# Side-chain changes in a minibinder against a barstar-domain protein

The starting design is a 68-residue minibinder, modelled against a barstar (barnase inhibitor) domain-containing protein from Mesorhizobium. All structures and binding outcomes here come from computation, and none has been measured.

Target sequence: MQHRLVRVDCSQINDTADLHDRFAQTFGFPAFYGRNWDAWIDCMSHLDEPGAGLSAIHVEEGGIVVIHLSEAEALKRRRPDLLAALCESAAFVNWRRIEAGAAAILSLSFAA

Starting binder sequence: SPNEEYFFVYQKQNGEWVLLSILDEDGEQIPDDEKEAIVEDWKVEIEAALNSGKLPVVDGVITISLKR

The predicted pose of the binder on its target:
């Protein structure tokens, strides 16, 4: 089963807009990306569907995309609400997929 | 290599953490026949991380990043 590592440097993230910019750039979300958590959830839910046109980073069905967050402890100190929202949104992606009979697709990895 | 970094991907199944995969620093998967040796080599660090309660669990999936 193919899994994928995607690195995100949290030092570039100071607010919600930065977070959405970093993920849109890193994952190649489409130009019409709504820059909100609902849009983030939609894009991340379809990383195993390249034909959906919602990202440039993909995995095969059953694969996990590991999002490695560098400087995550610093982000947690300055914006714990933002890191919590990210964790909650990622969990919601997996939960919704499993409820629909699909496999989990995301995991988070924190680095100091 | 002089820098070892691994990502241990676990999923909780029937109350137990089950290793799904190990990724290296380049995101390449460790072959199944090498996983046991790597887990044994990093066993203390893995157990400490799983027991810490500090890692982001995403609906029963967790990744432990470790390096030396």
């Amino acid at each position: 089963m193919q899994h994928r590592l995607v690195r995100v440097d949290c030092s570039q993230i100071n607010d919600t807009a930065d977070l959405h910019d970093r993920f849109a750039q890193t994952f190649g979300f489409p130009a019409f990306y709504g820059r909100n958590w609902d849009a983030w959830i939609d894009c991340m839910s379809h990383l195993d569907e390249p034909g959906a046109g919602l990202s440039a980073i993909h995995v095969e069905e059953g694969g996990i995309v590991v999002i490695h967050l560098s400087e995550a402890e610093a982000l947690k100190r300055r914006r714990p609400d933002l890191l919590a929202a990210l964790c909650e949104s990622a969990a919601f992606v997996n939960w919704r997929r499993i409820e629909a009979g699909a496999a989990a697709i995301l995991s988070l990895s924190f680095a100091a | 290599s002089p820098n070892e970094e691994y990502f241990f991907v676990y999923q909780k199944q029937n109350g137990e953490w089950v290793l799904l995969s190990i990724l290296d620093e380049d995101g390449e998967q460790i072959p199944d026949d090498e996983k046991e040796a790597i887990v044994e080599d990093w066993k203390v660090e893995i157990e400490a991380a799983l027991n810490s309660g500090k890692l982001p669990v995403v609906d029963g999936v967790i990744t432990i990043s470790l390096k030396r």

The binder lays three strands and nearby loops against the target. On its first strand, Glu5 forms a salt bridge with target Arg7, and Phe7 rests on target Leu5 and His68. Ser21 and Leu23, on the second strand, meet target His3, while the following loop reaches Arg7 and the target's N-terminus through Glu25 and Gln29.

Another binder loop, bearing Pro56, Val58 and Asp59, lies against a target helix and the neighbouring Leu108 and Phe110. The third strand, with Val61, Thr63 and Ser65, runs along the target from Ser107 to Phe110.

Each variant is built from and compared with the reference, meaning the best design so far.

## V9I

There is reason to expect that V9I makes binding stronger. Val9, on the binder's first strand, only grazes target Ile64 and Val66, whereas isoleucine packs against both and against His3. The extra carbon probably fills a hydrophobic gap while keeping the branched shape that suits a strand. Although binder Leu23 loses target Val66 and binder Asp59 loses target Ala91, this variant becomes the reference.

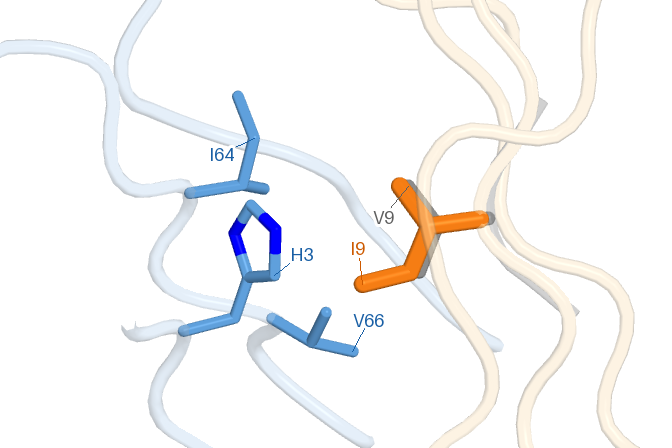
V9I beside target His3, Ile64 and Val66, with the old side chain gray, the new one orange and target residues blue. Each close-up shows one of several predicted models, with close polar atoms joined by dashes; the description keeps to bonds found in a majority of the models.

## F7L+Q29D

Incorporating F7L+Q29D is predicted to reduce affinity sharply. Leucine keeps Phe7's contact with target Leu5 but misses His68. Gln29 hydrogen-bonds to the backbone of target Met1 and His3, while the shorter aspartate, which has no side-chain amide to donate a hydrogen bond, hardly reaches them. Binder Ser65 also loses its hydrogen bonds. Either change could be responsible, and neither is kept.

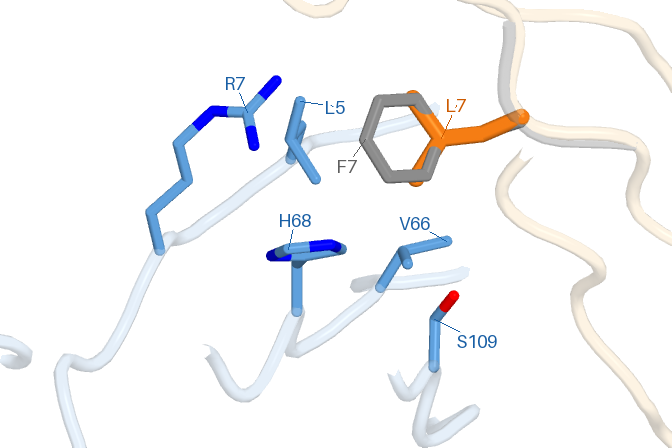
F7L with target Leu5, Arg7, Val66, His68 and Ser109.

## Q11K

With Q11K, the modelled complex holds about as well as before. Gln11, on the first strand, only brushes target Ala104, and lysine makes no lasting contact. The added charge seems to have no partner here, and the reference stands.

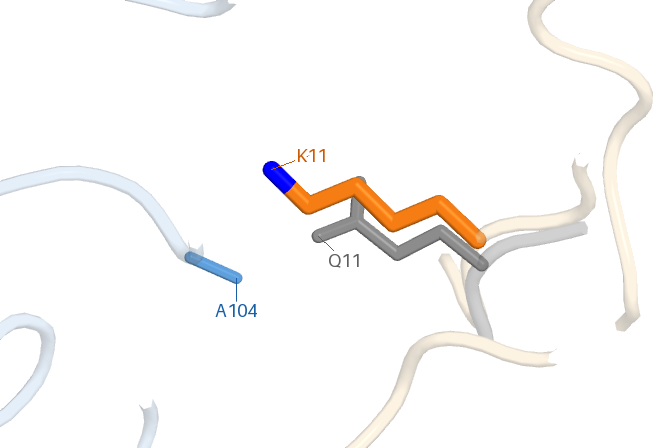
Q11K near target Ala104.

## I9Y

Computationally, the binder carrying I9Y binds far less favorably than the reference. Tyrosine still touches target His3 and Ile64 but trades Val66 for Ser107. Binder Ser21 gains a hydrogen bond to His3, while Leu23 loses target Leu5 and Gln29 loses part of its hold on the N-terminus. A space that suits isoleucine better than valine is probably too tight for an aromatic ring, so Ile9 stays.

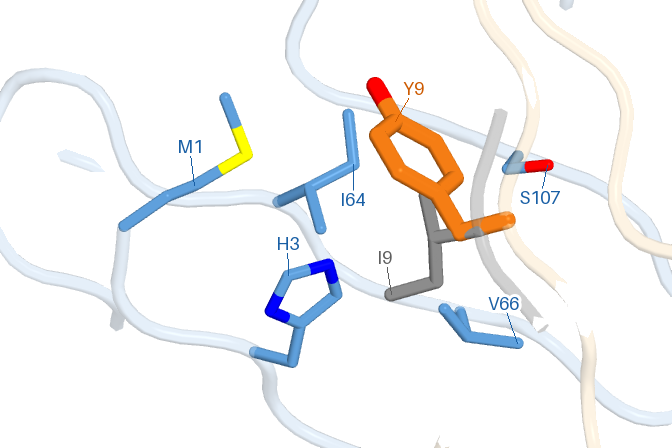
I9Y among target Met1, His3, Ile64, Val66 and Ser107.

## Q11V

The Q11V variant is expected to keep roughly the reference's affinity. Like lysine, valine finds no steady partner, and a new contact between binder Leu20 and target His3 brings no evident benefit. Position 11 appears to lie outside the working interface, and Gln11 remains.

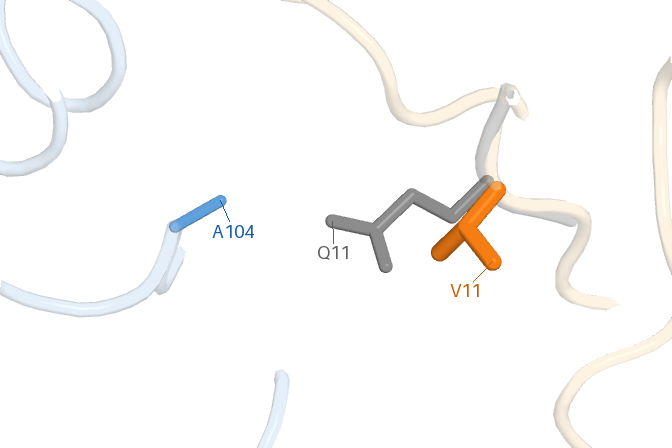
Q11V near target Ala104.

## L23Y+E25N

The predicted binding verdict on L23Y+E25N is much worse. In the reference, Leu23 packs against target His3 and Leu5, and Glu25 makes a backbone hydrogen bond with target Arg7. The variant cannot be placed on the target with confidence, so its contacts are unknown. Tyrosine might crowd the site, or asparagine might reshape the loop. Both changes are dropped.

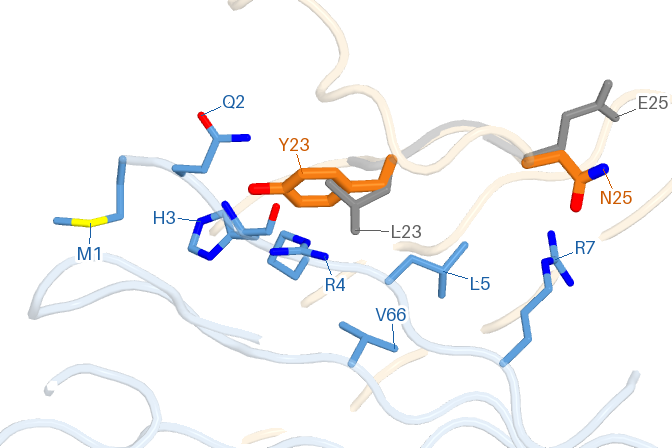
L23Y+E25N laid onto the earlier design's pose, with target Met1 through Leu5, Arg7 and Val66.

## E5W+Q29S

We can expect E5W+Q29S to weaken binding. Tryptophan gives up Glu5's salt bridge with target Arg7 and finds no stable contact in return. Serine only skims target Met1 and His3, apparently too short for glutamine's hydrogen bonds. With polar links lost at both sites, the cost cannot be assigned to one alone. The reference is unchanged.

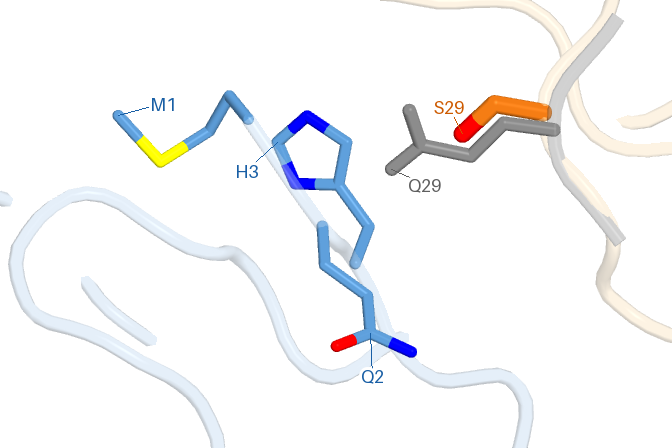
Q29S beside target Met1, Gln2 and His3.

## D59N+S65H

Incorporating D59N+S65H should boost affinity, according to the prediction. Asn59 lies on target Asn94 and Trp95 as aspartate does, but without a charge, which may make partial burial less costly. His65 exchanges serine's hydrogen bonds to target Ser109 and Phe110 for packing against His68. Binder Phe7 also picks up target Ser109, and binder Val58 picks up Ser107. The credit belongs to the pair, and both changes enter the reference.

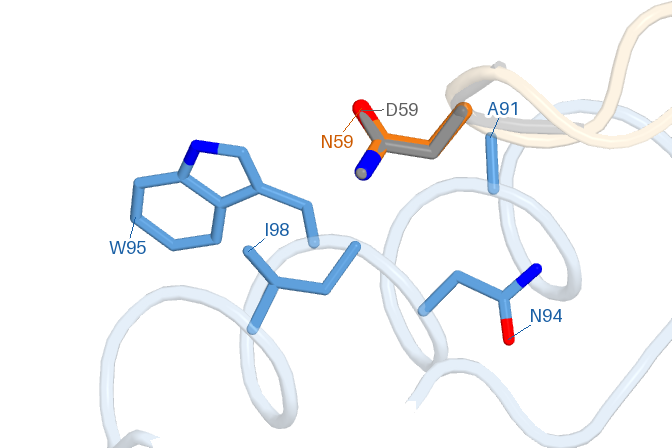
D59N beside target Ala91, Asn94, Trp95 and Ile98.

## I62A

Owing to I62A, the modelled complex strengthens. Position 62, on the third strand, makes only glancing contact with target Ser107 as either residue. Ser107 now packs against binder Val61 in place of Val58. The smaller side chain may let the strand settle differently, but the contacts do not really explain the gain. Ala62 is carried forward.

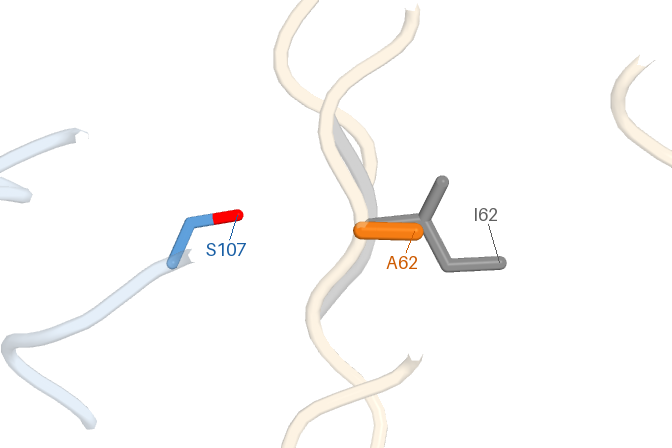
I62A near target Ser107.

## P56A

In the computation, the binder carrying P56A compares unfavorably with the reference. Pro56 rests on target Phe110, and alanine touches both Phe110 and Leu108. Elsewhere, binder Ile9, Ser21 and Asn59 lose their contacts with target Ile64, His3 and Asn94, respectively. Proline's ring restricts the backbone, so it may hold this loop in a shape that helps seat the binder. Pro56 stays.

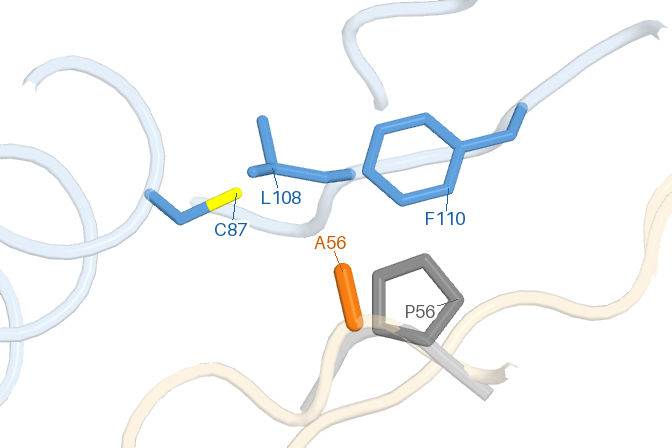
P56A with target Cys87, Leu108 and Phe110.

## V58A+H65Y

The V58A+H65Y variant is predicted to bind about as well as the reference. Ala58 loses valine's contact with target Leu108 but keeps Ala90, Ala91 and the backbone hydrogen bond with Asn94. Tyr65 still packs against target His68 and extends to Ala111. Both changes may be harmless, or one may offset the other. Neither is adopted.

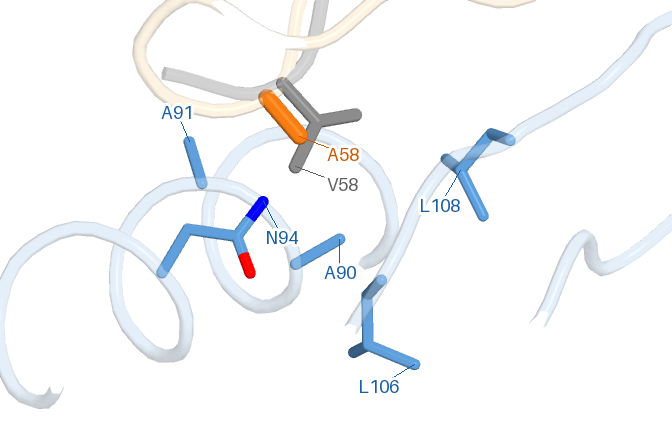
V58A with target Ala90, Ala91, Asn94, Leu106 and Leu108.

## H65L

For H65L, the computed verdict is that binding holds steady. Leucine only grazes target His68 and Ser109, so histidine's packing against His68 appears dispensable. That cautions us against crediting this contact for the earlier gain from D59N+S65H. The reference keeps His65.

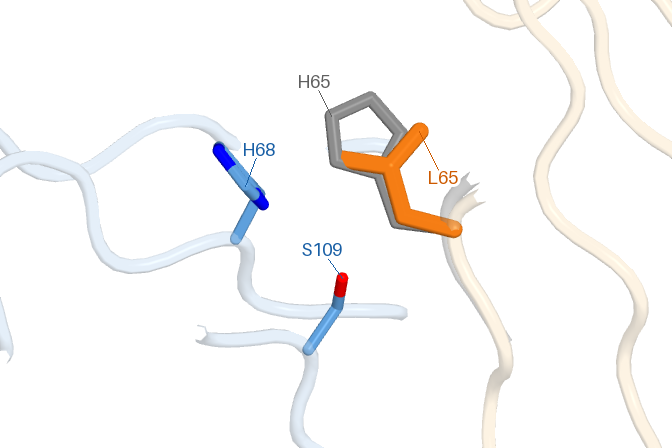
H65L beside target His68 and Ser109.

## P56V

There is reason to expect weaker binding with P56V. Valine, like alanine, touches target Leu108 as well as Phe110, while binder Val61 loses target Ser107. Both replacements add a local contact and still fare worse, which supports the inference that proline matters for backbone shape. Pro56 is retained.

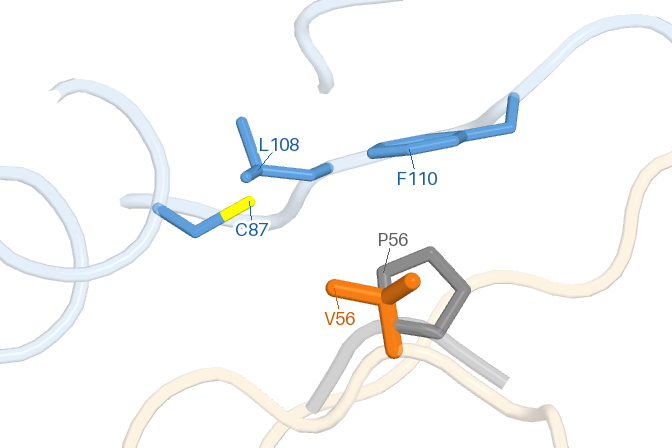
P56V with target Cys87, Leu108 and Phe110.

## E25Q

Incorporating E25Q is not expected to alter affinity appreciably. Glutamine preserves the backbone hydrogen bond with target Arg7. Glu25's charge therefore seems to add little, even with an arginine close by. The reference stays as it is.

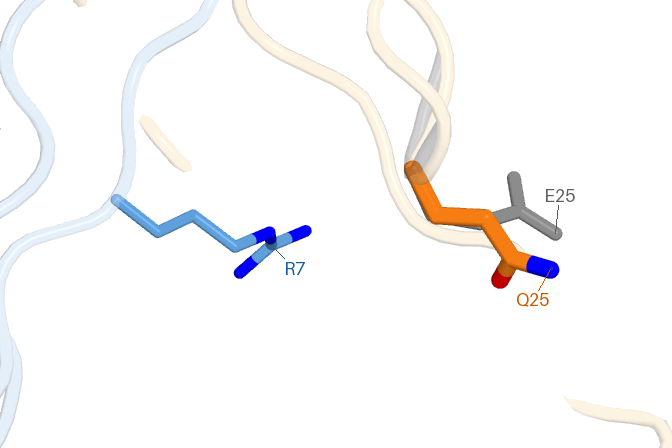
E25Q beside target Arg7.

## F7I+S21Q

With F7I+S21Q, the predicted complex weakens greatly. Isoleucine keeps target Leu5 but loses Phe7's contacts with His68 and Ser109, while Gln21 packs against target His3 as serine does. New hydrogen bonds from binder Asn59 and His65 do not compensate. The resemblance to F7L+Q29D suggests that position 7 needs its broad ring, though neither variant tests that alone. Both changes are discarded.

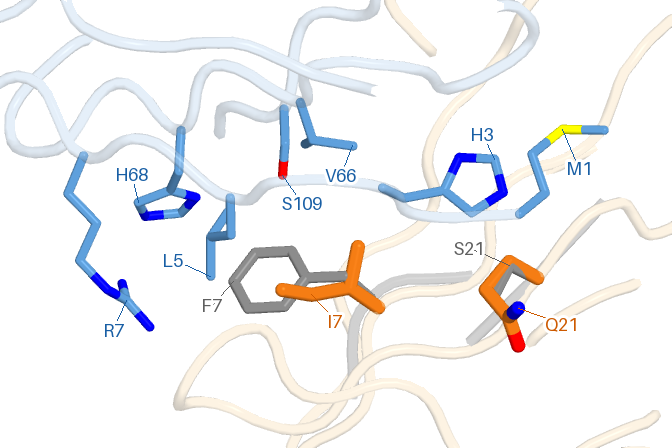
F7I+S21Q with target Met1, His3, Leu5, Arg7, Val66, His68 and Ser109.

## T63N

Computationally, the binder carrying T63N binds much less favorably than the reference. Asparagine retains threonine's packing on target Val66 and Ser109 and its backbone hydrogen bond with Ser107, but the side-chain hydrogen bond moves from Ser107 to Ser109. That is a small shift for so large a loss. Threonine's hydroxyl position and its greater preference for strands may both matter, and Thr63 stays.

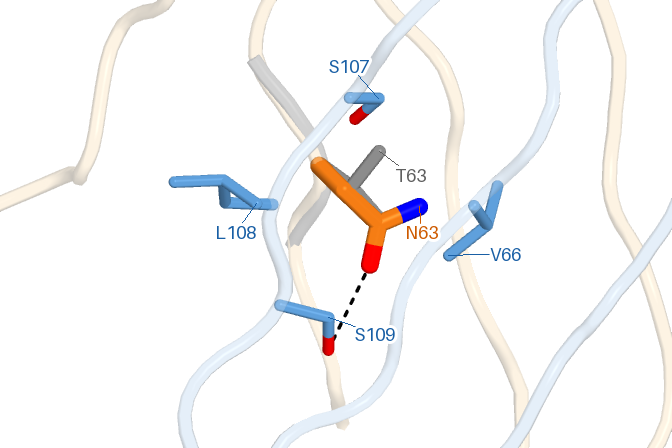
T63N with target Val66, Ser107, Leu108 and Ser109.

## Q29P+H65T

The Q29P+H65T variant is predicted to lose affinity. Pro29 makes no steady contact with the target's N-terminus, and Thr65 swaps packing on target His68 for a hydrogen bond to Ser109. Since position 65 tolerates leucine and every variant lacking Gln29 fares worse, proline is the likelier cause, though this is not isolated. Neither change is kept.

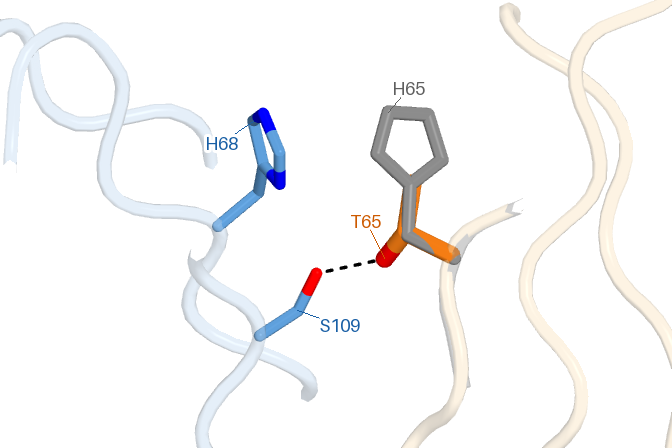
H65T beside target His68 and Ser109.

## The resulting design

The best design carries V9I+D59N+I62A+S65H. It is predicted to bind far better than the starting design, and its interface is modelled with confidence.

Final binder sequence: SPNEEYFFIYQKQNGEWVLLSILDEDGEQIPDDEKEAIVEDWKVEIEAALNSGKLPVVNGVATIHLKR

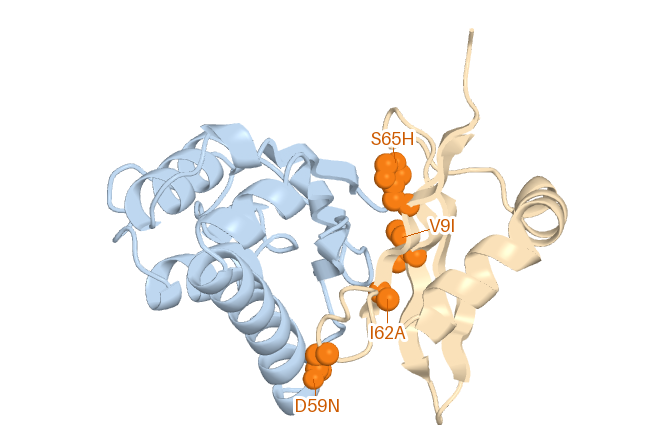
The whole final complex, with the target pale blue, the binder pale orange and the side chains that differ from the start as orange spheres.

## What this target wants from a binder

The predictions favor closely fitted hydrophobic side chains on the target's strands. At binder position 9, against target His3, Ile64 and Val66, isoleucine does better than valine and far better than tyrosine. Phe7 across target Leu5, His68 and Ser109, and Leu23 on His3 and Leu5, also look worth keeping, although the evidence comes from paired changes.

Among polar contacts, the predictions favor Thr63 hydrogen-bonded to target Ser107. More tentatively, they favor Gln29 reaching the N-terminal backbone and Glu5 paired with target Arg7.

Near the target helix, they favor proline at binder position 56, a small alanine at 62, and Asn59 in combination with His65. Binder position 58 keeps its backbone hydrogen bond with target Asn94 as valine or alanine. Positions 11, 25 and 65 each tolerate some substitution.

The clearest things to avoid are tyrosine at 9, asparagine at 63 and replacing Pro56. Giving up the ring at 7 or the glutamine at 29 also looks risky, as does combining Tyr23 with Asn25.